Fitting a minibinder to a Nocardioides epoxide hydrolase family protein

How can a small helical protein cover a site lined with leucines and aromatic rings, yet dotted with charged groups? Nonpolar side chains must fit without crowding, and any polar group that loses its water needs a new partner. The target is a limonene-1,2-epoxide hydrolase family protein from Nocardioides, and the binder has 75 residues in three helices. However reasonable they look, all structures and binding effects here are computed, not measured.

Target sequence: MTDSTVVVRDFLSLLENGRAAEAVEMLTPDAQWRNTGLPTLRGRRMRRVLLDLERRHIRFRADMHHLAADGDVVLTDRTDFLRIGRWEASFWVCGTFHVRAGRIELWDDHYAMGNVLAGSLVGLAKMVTRR

Starting binder: GITYFMLLALYASKLFRKRIPPSTPKSRILLEDLEDVAKILDGVDEDLSDDMKKFFEGQAEILYKAFMEVVRANN

Every substitution is in the binder, and each mutant is compared with the running best, initially the starting design.

What does V44F+F56M do? Prediction: the mutant ranks better and becomes the running best. In a binder loop, V44 reaches only target L41, whereas F44 spreads across target L38, P39, L41 and R45. In helix 3, M56 gives up the phenylalanine's contact with target L38, while binder M52 now meets target G37. The broader cover from F44 is a plausible cause, but neither substitution is tested alone.

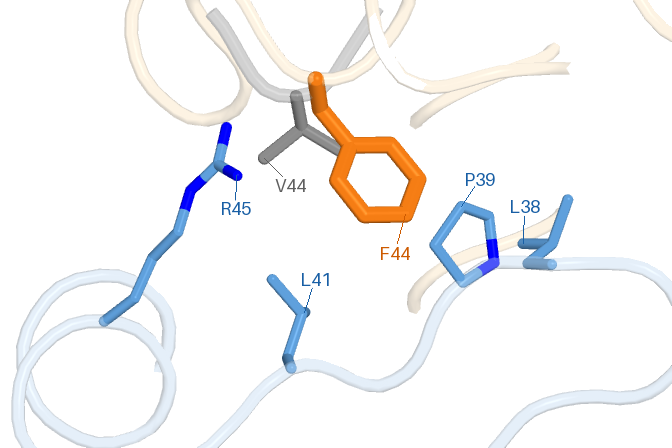
V44F beside target L38, P39, L41 and R45, with the old side chain gray, the new one orange and target residues blue, as in all close-ups. Each close-up shows one of several predicted models, with close polar atoms joined by dashes; the text goes by what most predictions agree on, which may be fewer bonds.

How does A9L+G43A compare? Prediction: it ranks about the same and is not kept. In helix 1, L9 rests against target W87, which alanine only grazes, while loop position 43 stays marginal to target R45. Binder K26 loses its hydrogen bond to the backbone of target V128, so gains and losses may cancel.

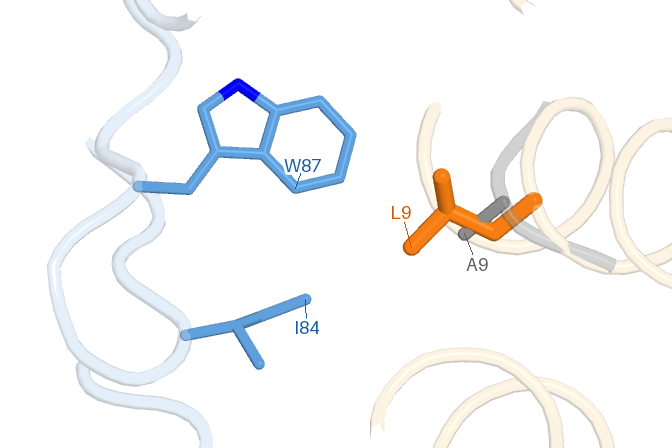
A9L with target I84 and W87.

What follows from L30Y+N74H? Prediction: the pair is tolerated without gain, and the running best stands. Tyrosine in helix 2 keeps the leucine's contact with target M127 but loses W87. Near the binder's C terminus, H74 reaches target R131, where asparagine only skims V128 and T129. The larger rings seem merely to exchange contacts.

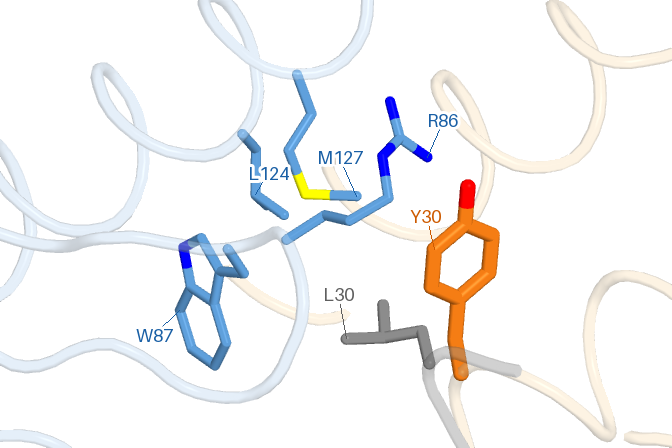
L30Y with target R86, W87, L124 and M127.

What is the effect of I2Y+I62L? Prediction: the modelled interface deteriorates, and the mutant is dropped. Binder I2 sits among target W33, L53, F60, L82 and W107. Tyrosine loses W107, and although its backbone hydrogen-bonds to target N35, binder G1 loses its bond to target D109. In helix 3, L62 keeps target L117 but loses L121. Either substitution may fit its nonpolar surroundings less well.

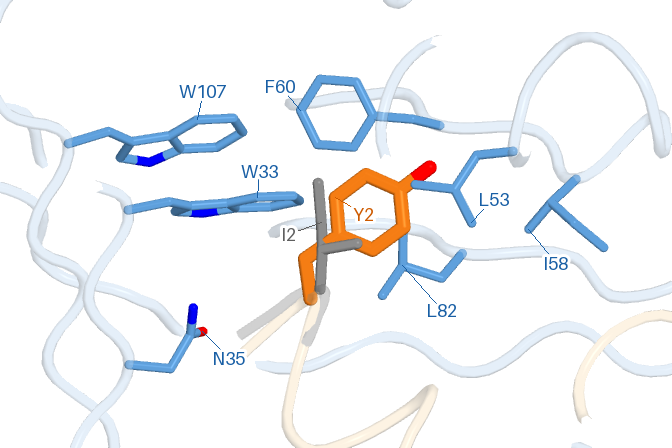
I2Y with target W33, N35, L53, I58, F60, L82 and W107.

Where does Y4I+F44A+D47Q rank? Prediction: about level with the running best, which stays. I4 retains the tyrosine's target partners L38, Y111, M113 and V116, and adds F91. In the loop, A44 loses the ring's contacts, and Q47 cannot keep the aspartate's salt bridge to target R45. Either these loop contacts matter little or I4 compensates for them.

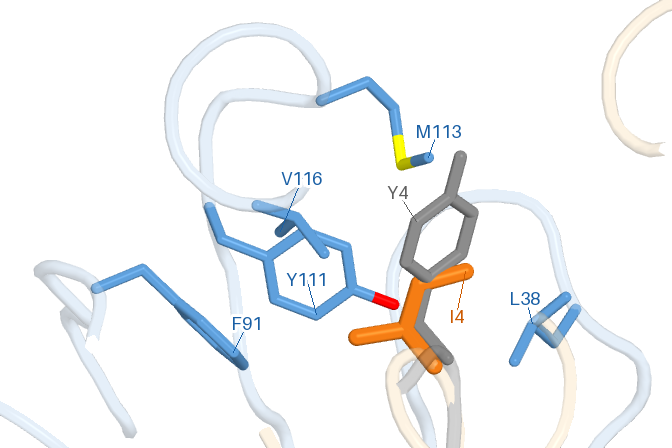
Y4I with target L38, F91, Y111, M113 and V116.

How does L34F+D36I+D47A fare? Prediction: it is disfavored by the calculation and set aside. In helix 2, F34 meets target W87 as leucine does. I36 and A47 still touch target R56 and P39, respectively, but the salt bridges to target R56 and R45 disappear. Leaving those arginines without their acidic partners could be the cost, though the bulk of F34 may also contribute.

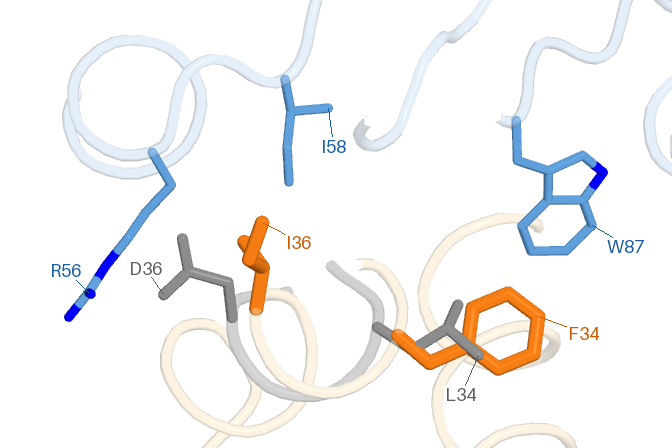
D36I and L34F with target R56, I58 and W87.

What happens with I2V+K26R+L63K? Prediction: the mutant is less likely to bind, by the model, and is not retained. The shorter V2 loses target L82 and W107, and R26 in helix 2 lacks the lysine's hydrogen bond to the backbone of target V128. In helix 3, K63 keeps target S120 and L124 but loses W87, L117 and L121. An underfilled pocket and a charge in a greasy patch are both plausible penalties.

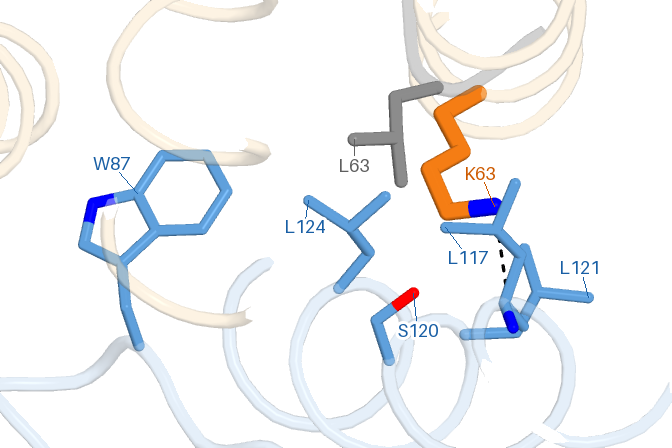
L63K with target W87, L117, S120, L121 and L124.

What about G1W+L63W? Prediction: it ranks far worse and is discarded. W1 keeps the backbone hydrogen bond to target N35, trades D109 for D80, and contacts target residues including F60, L82, F91 and Y111. W63 keeps the leucine's nonpolar partners and hydrogen-bonds to target S120. However, binder I2 loses target L82 and W107, and binder Y4 loses target L38. The bulky rings may gain their contacts by displacing well-fitted neighbors.

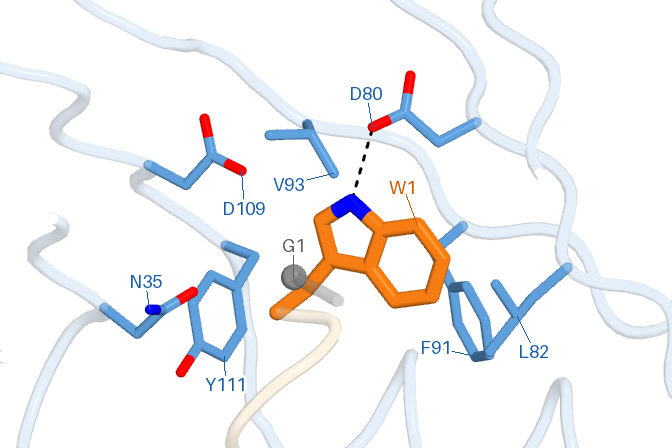
G1W with target N35, D80, L82, F91, V93, D109 and Y111.

What does the model make of L34I+D36E+Q59I? Prediction: the modelled interface improves greatly, and this becomes the running best. Yet I34 only brushes target W87, E36 gives up the salt bridge to target R56 for faint contact with G85 and R86, and I59 in helix 3 loosens contact with target L117. The binder settles into a different position, bringing its A9 and A12 against target W87 and its F5 against target S120. That reseating may account for the gain, which the substituted residues' own contacts do not explain.

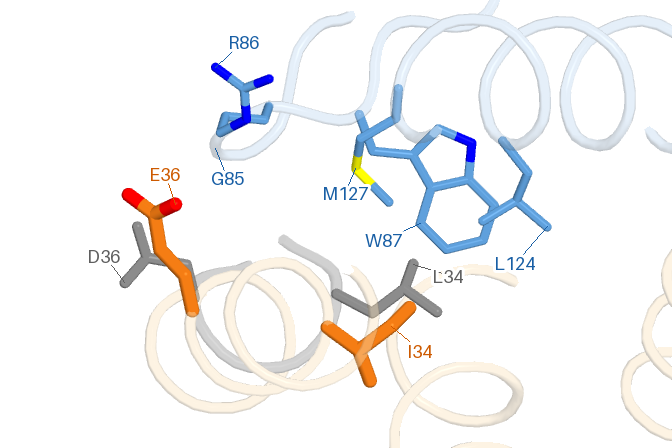
L34I and D36E with target G85, R86, W87, L124 and M127, the old binder overlaid on the new pose.

How does F5M+I29R+E36D+I40E perform? Prediction: it ranks worse and is left behind. M5 keeps most of the phenylalanine's partners but loses target I84. In helix 2, position 29 still meets target R131, now with a like charge, and D36 has no lasting partner. E40 keeps the backbone hydrogen bond to target R56 and adds a bond to H57, but loses the isoleucine's packing against R56, I58 and I84. Reduced nonpolar cover around target I84 is one possible cause.

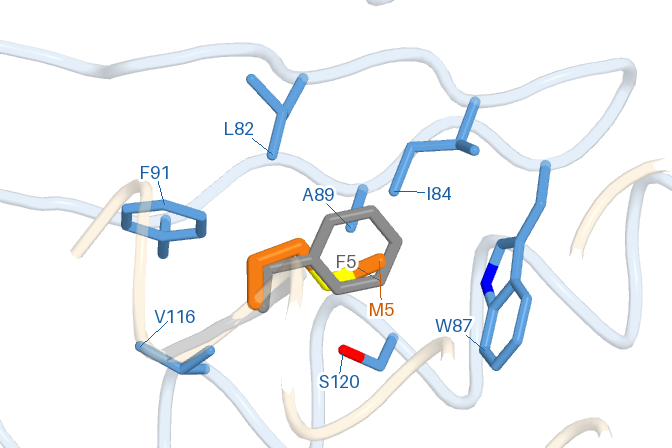
F5M with target L82, I84, W87, A89, F91, V116 and S120.

What comes of L30F+I40L+F55T? Prediction: the combination is strongly disfavored and is not adopted. F30 meets target W87 and M127 more fully than leucine does. L40 gains target D52 but loses I84 and the backbone bond to R56. In helix 3, the small, polar T55 almost lets go of target M113, which phenylalanine covers. The whole binder also moves, so blame cannot be assigned to one position.

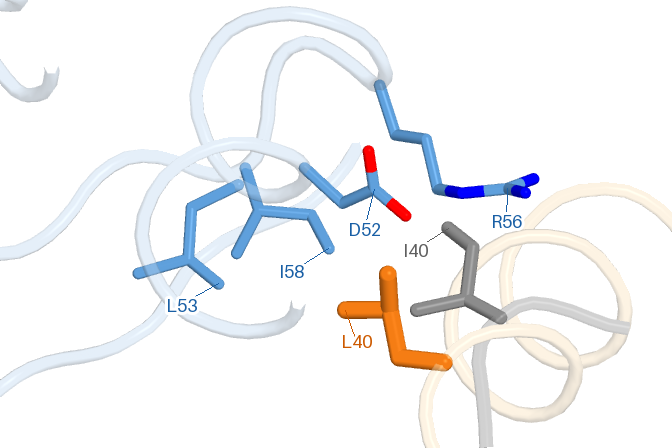
I40L with target D52, L53, R56 and I58, the old binder overlaid on the new pose.

How is Y4F+M6L+F44V judged? Prediction: the modelled interface deteriorates sharply, so the running best is unchanged. F4 keeps the tyrosine's partners and adds target L38, L6 meets target L53 as methionine does, and V44 loses the ring's contact with target V49. These local differences look too modest to explain the result. The binder does reorient, however, pulling its A9 and A12 off target W87 and perhaps undoing the earlier reseating.

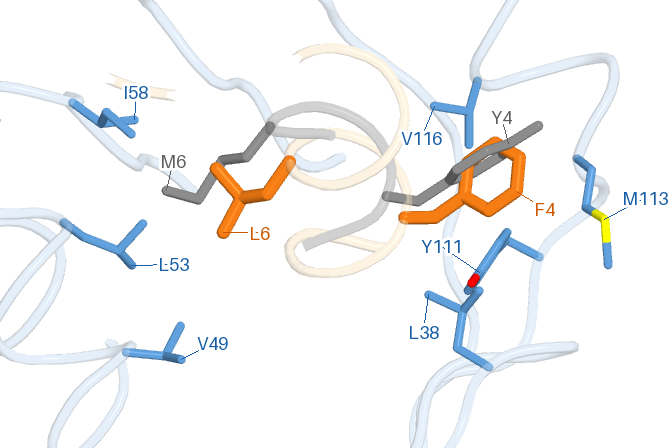
Y4F and M6L with target L38, V49, L53, I58, Y111, M113 and V116.

What results from V37L+L41V+F55W? Prediction: the mutant is far less likely to bind, by the model, and is dropped. In helix 2, L37 adds target I58 to I84 and W87, while the shorter V41 loses target I84. W55 adds target V116 to M113. The binder is displaced, with its G1 losing target N35 and its I2 losing target W107. Extra bulk may be disturbing the fit of helix 1.

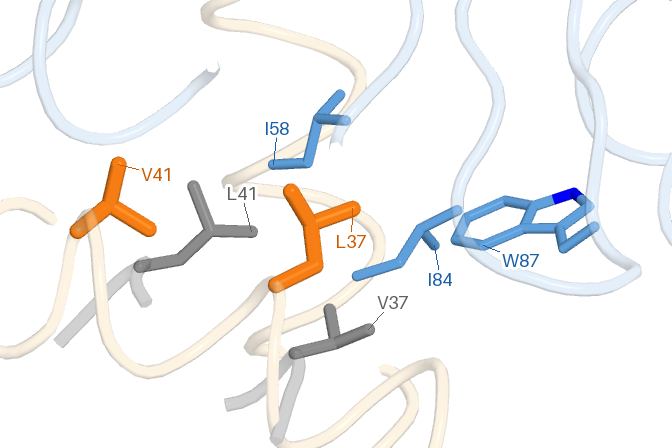
V37L and L41V with target I58, I84 and W87, the old binder overlaid on the new pose.

Where does T3P+M52R+M56F+I59Q stand? Prediction: it is favored by the calculation and becomes the running best. P3 nestles against target W33, N35, L38 and L41, which threonine only skirts; proline is nonpolar and often suits a helix's first turn. In helix 3, R52 exchanges the methionine's contact with target P39 for a hydrogen bond to the backbone of G37. The restored F56 covers target L38 again, and the restored Q59, like isoleucine, hardly reaches target L117. Closer enclosure of this target loop may help, but the credit cannot be divided.

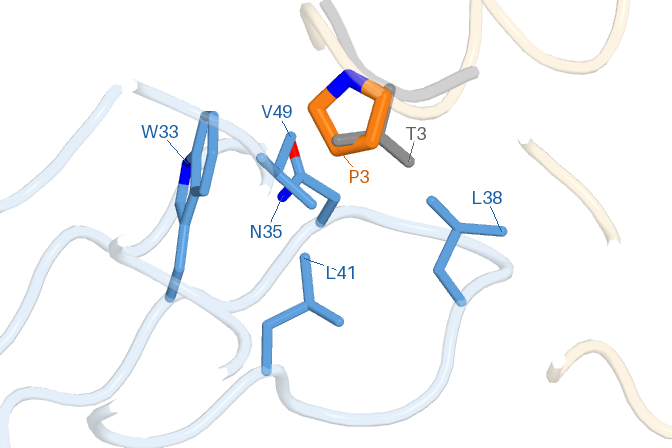
T3P with target W33, N35, L38, L41 and V49.

What does R28K+D42E+F44V change? Prediction: the ranking is essentially unchanged, and the mutant is not kept. Position 28 in helix 2 stays clear of the target. Loop position 42 bonds to target R56 through the backbone, which either acid can supply. V44 keeps target R56 but loses V49, suggesting that the ring is dispensable in this design.

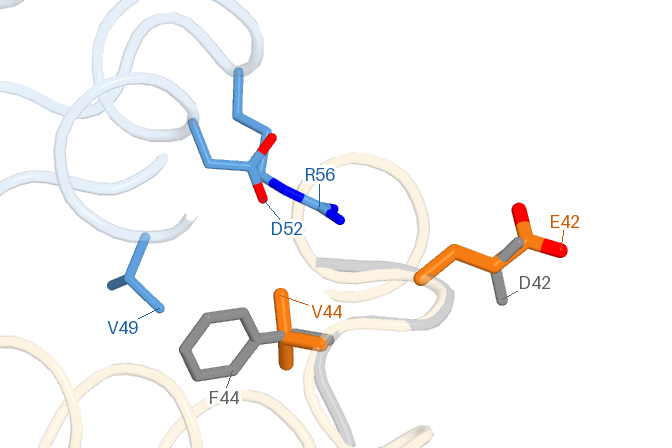
F44V and D42E with target V49, D52 and R56.

How does Y4F+F44V compare? Prediction: it is tolerated with no advantage, so the running best stays. F4 preserves contact with target L38, Y111, M113 and V116, suggesting that the hydroxyl adds little, and V44 again loses target V49. This casts suspicion on M6L in the earlier mutant containing this pair, although that had a different parent.

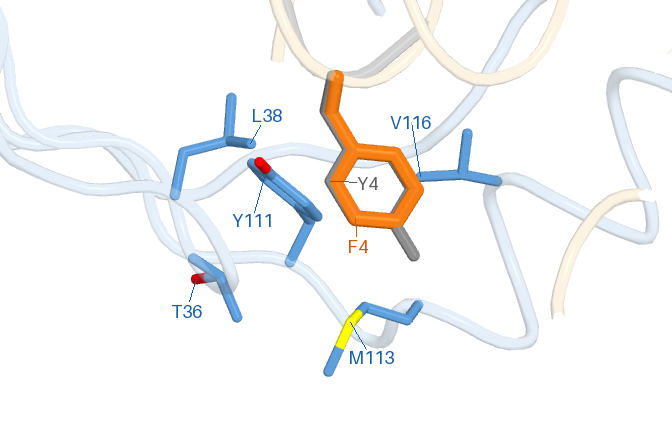
Y4F with target T36, L38, Y111, M113 and V116.

What is the outcome of F5Y+L8F+I40T+D42Y? Prediction: it ranks worse and is set aside. In helix 1, Y5 loses target W87, as does binder A9, while F8 adds target S120 to L117. T40 and Y42 preserve their predecessors' contacts, including the backbone bonds to target R56. Poorer cover of the tryptophan, or new hydroxyls in nonpolar surroundings, could explain the decline.

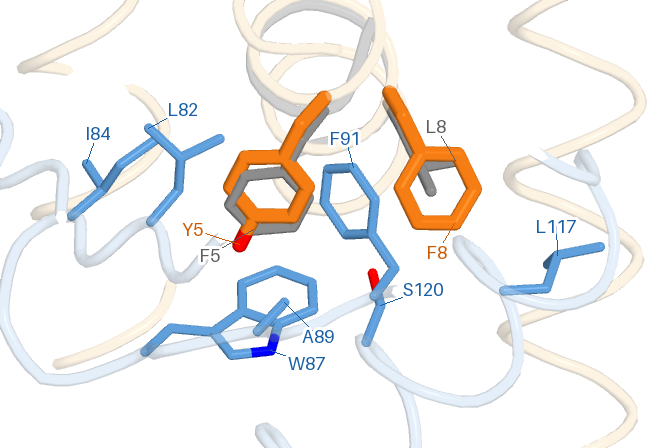
F5Y and L8F with target L82, I84, W87, A89, F91, L117 and S120.

What does L63R+V70I do? Prediction: it is severely damaging in the model and is discarded. R63 hydrogen-bonds to the backbone of target S120 but loses L121, and I70, further along helix 3, moves from target L121 to V128. The binder slips, breaking the bonds from its G1 to target N35 and D109. As with lysine, a charge at position 63 probably suits this leucine-rich surface poorly, though neither is tested alone.

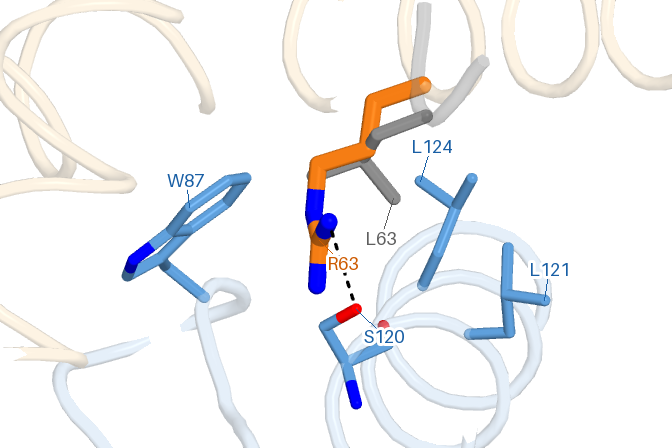
L63R with target W87, S120, L121 and L124, the old binder overlaid on the new pose.

The best design overall comes from the T3P+M52R+M56F+I59Q mutant and differs from the start by T3P+L34I+D36E+V44F+M52R. It ranks far better than the start, and its predicted interface is confident.

Final binder: GIPYFMLLALYASKLFRKRIPPSTPKSRILLEDIEEVAKILDGFDEDLSDDRKKFFEGQAEILYKAFMEVVRANN

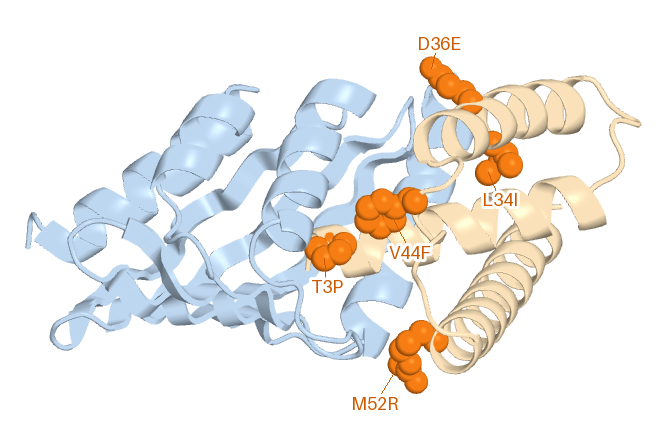
The final complex, with the target pale blue, the binder pale orange and side chains that differ from the start shown as orange spheres.

What does this target want from a binder? The predictions favor a closely fitted, mostly nonpolar helix 1. Binder G1 offers backbone hydrogen bonds to target N35 and D109, I2 fills the pocket by target W33 and F60, and P3 fits beside target L38. Position 4 accepts tyrosine, phenylalanine or isoleucine against target Y111 and M113. Binder F5 covers the target strands bearing L82 and F91, with small A9 and A12 lying against target W87.

On the other helices, the predictions favor aliphatic V37, I40 and L41 against target I84, aromatic F55 and F56 against target M113 and L38, and L63 against target L121 and L124. Polar contacts complete the model: binder R52 bonds to the backbone of target G37, and binder D33 and D47 pair with target arginines. Position 44 appears flexible in the final design.

Since substitutions come in groups, the cautions are inferences. The predictions argue against tryptophan at binder positions 1 and 63, positive charge at 63, resizing I2 or F55, and replacing F5 or M6. Above all, they favor preserving how the whole binder sits over adding contacts at any single residue.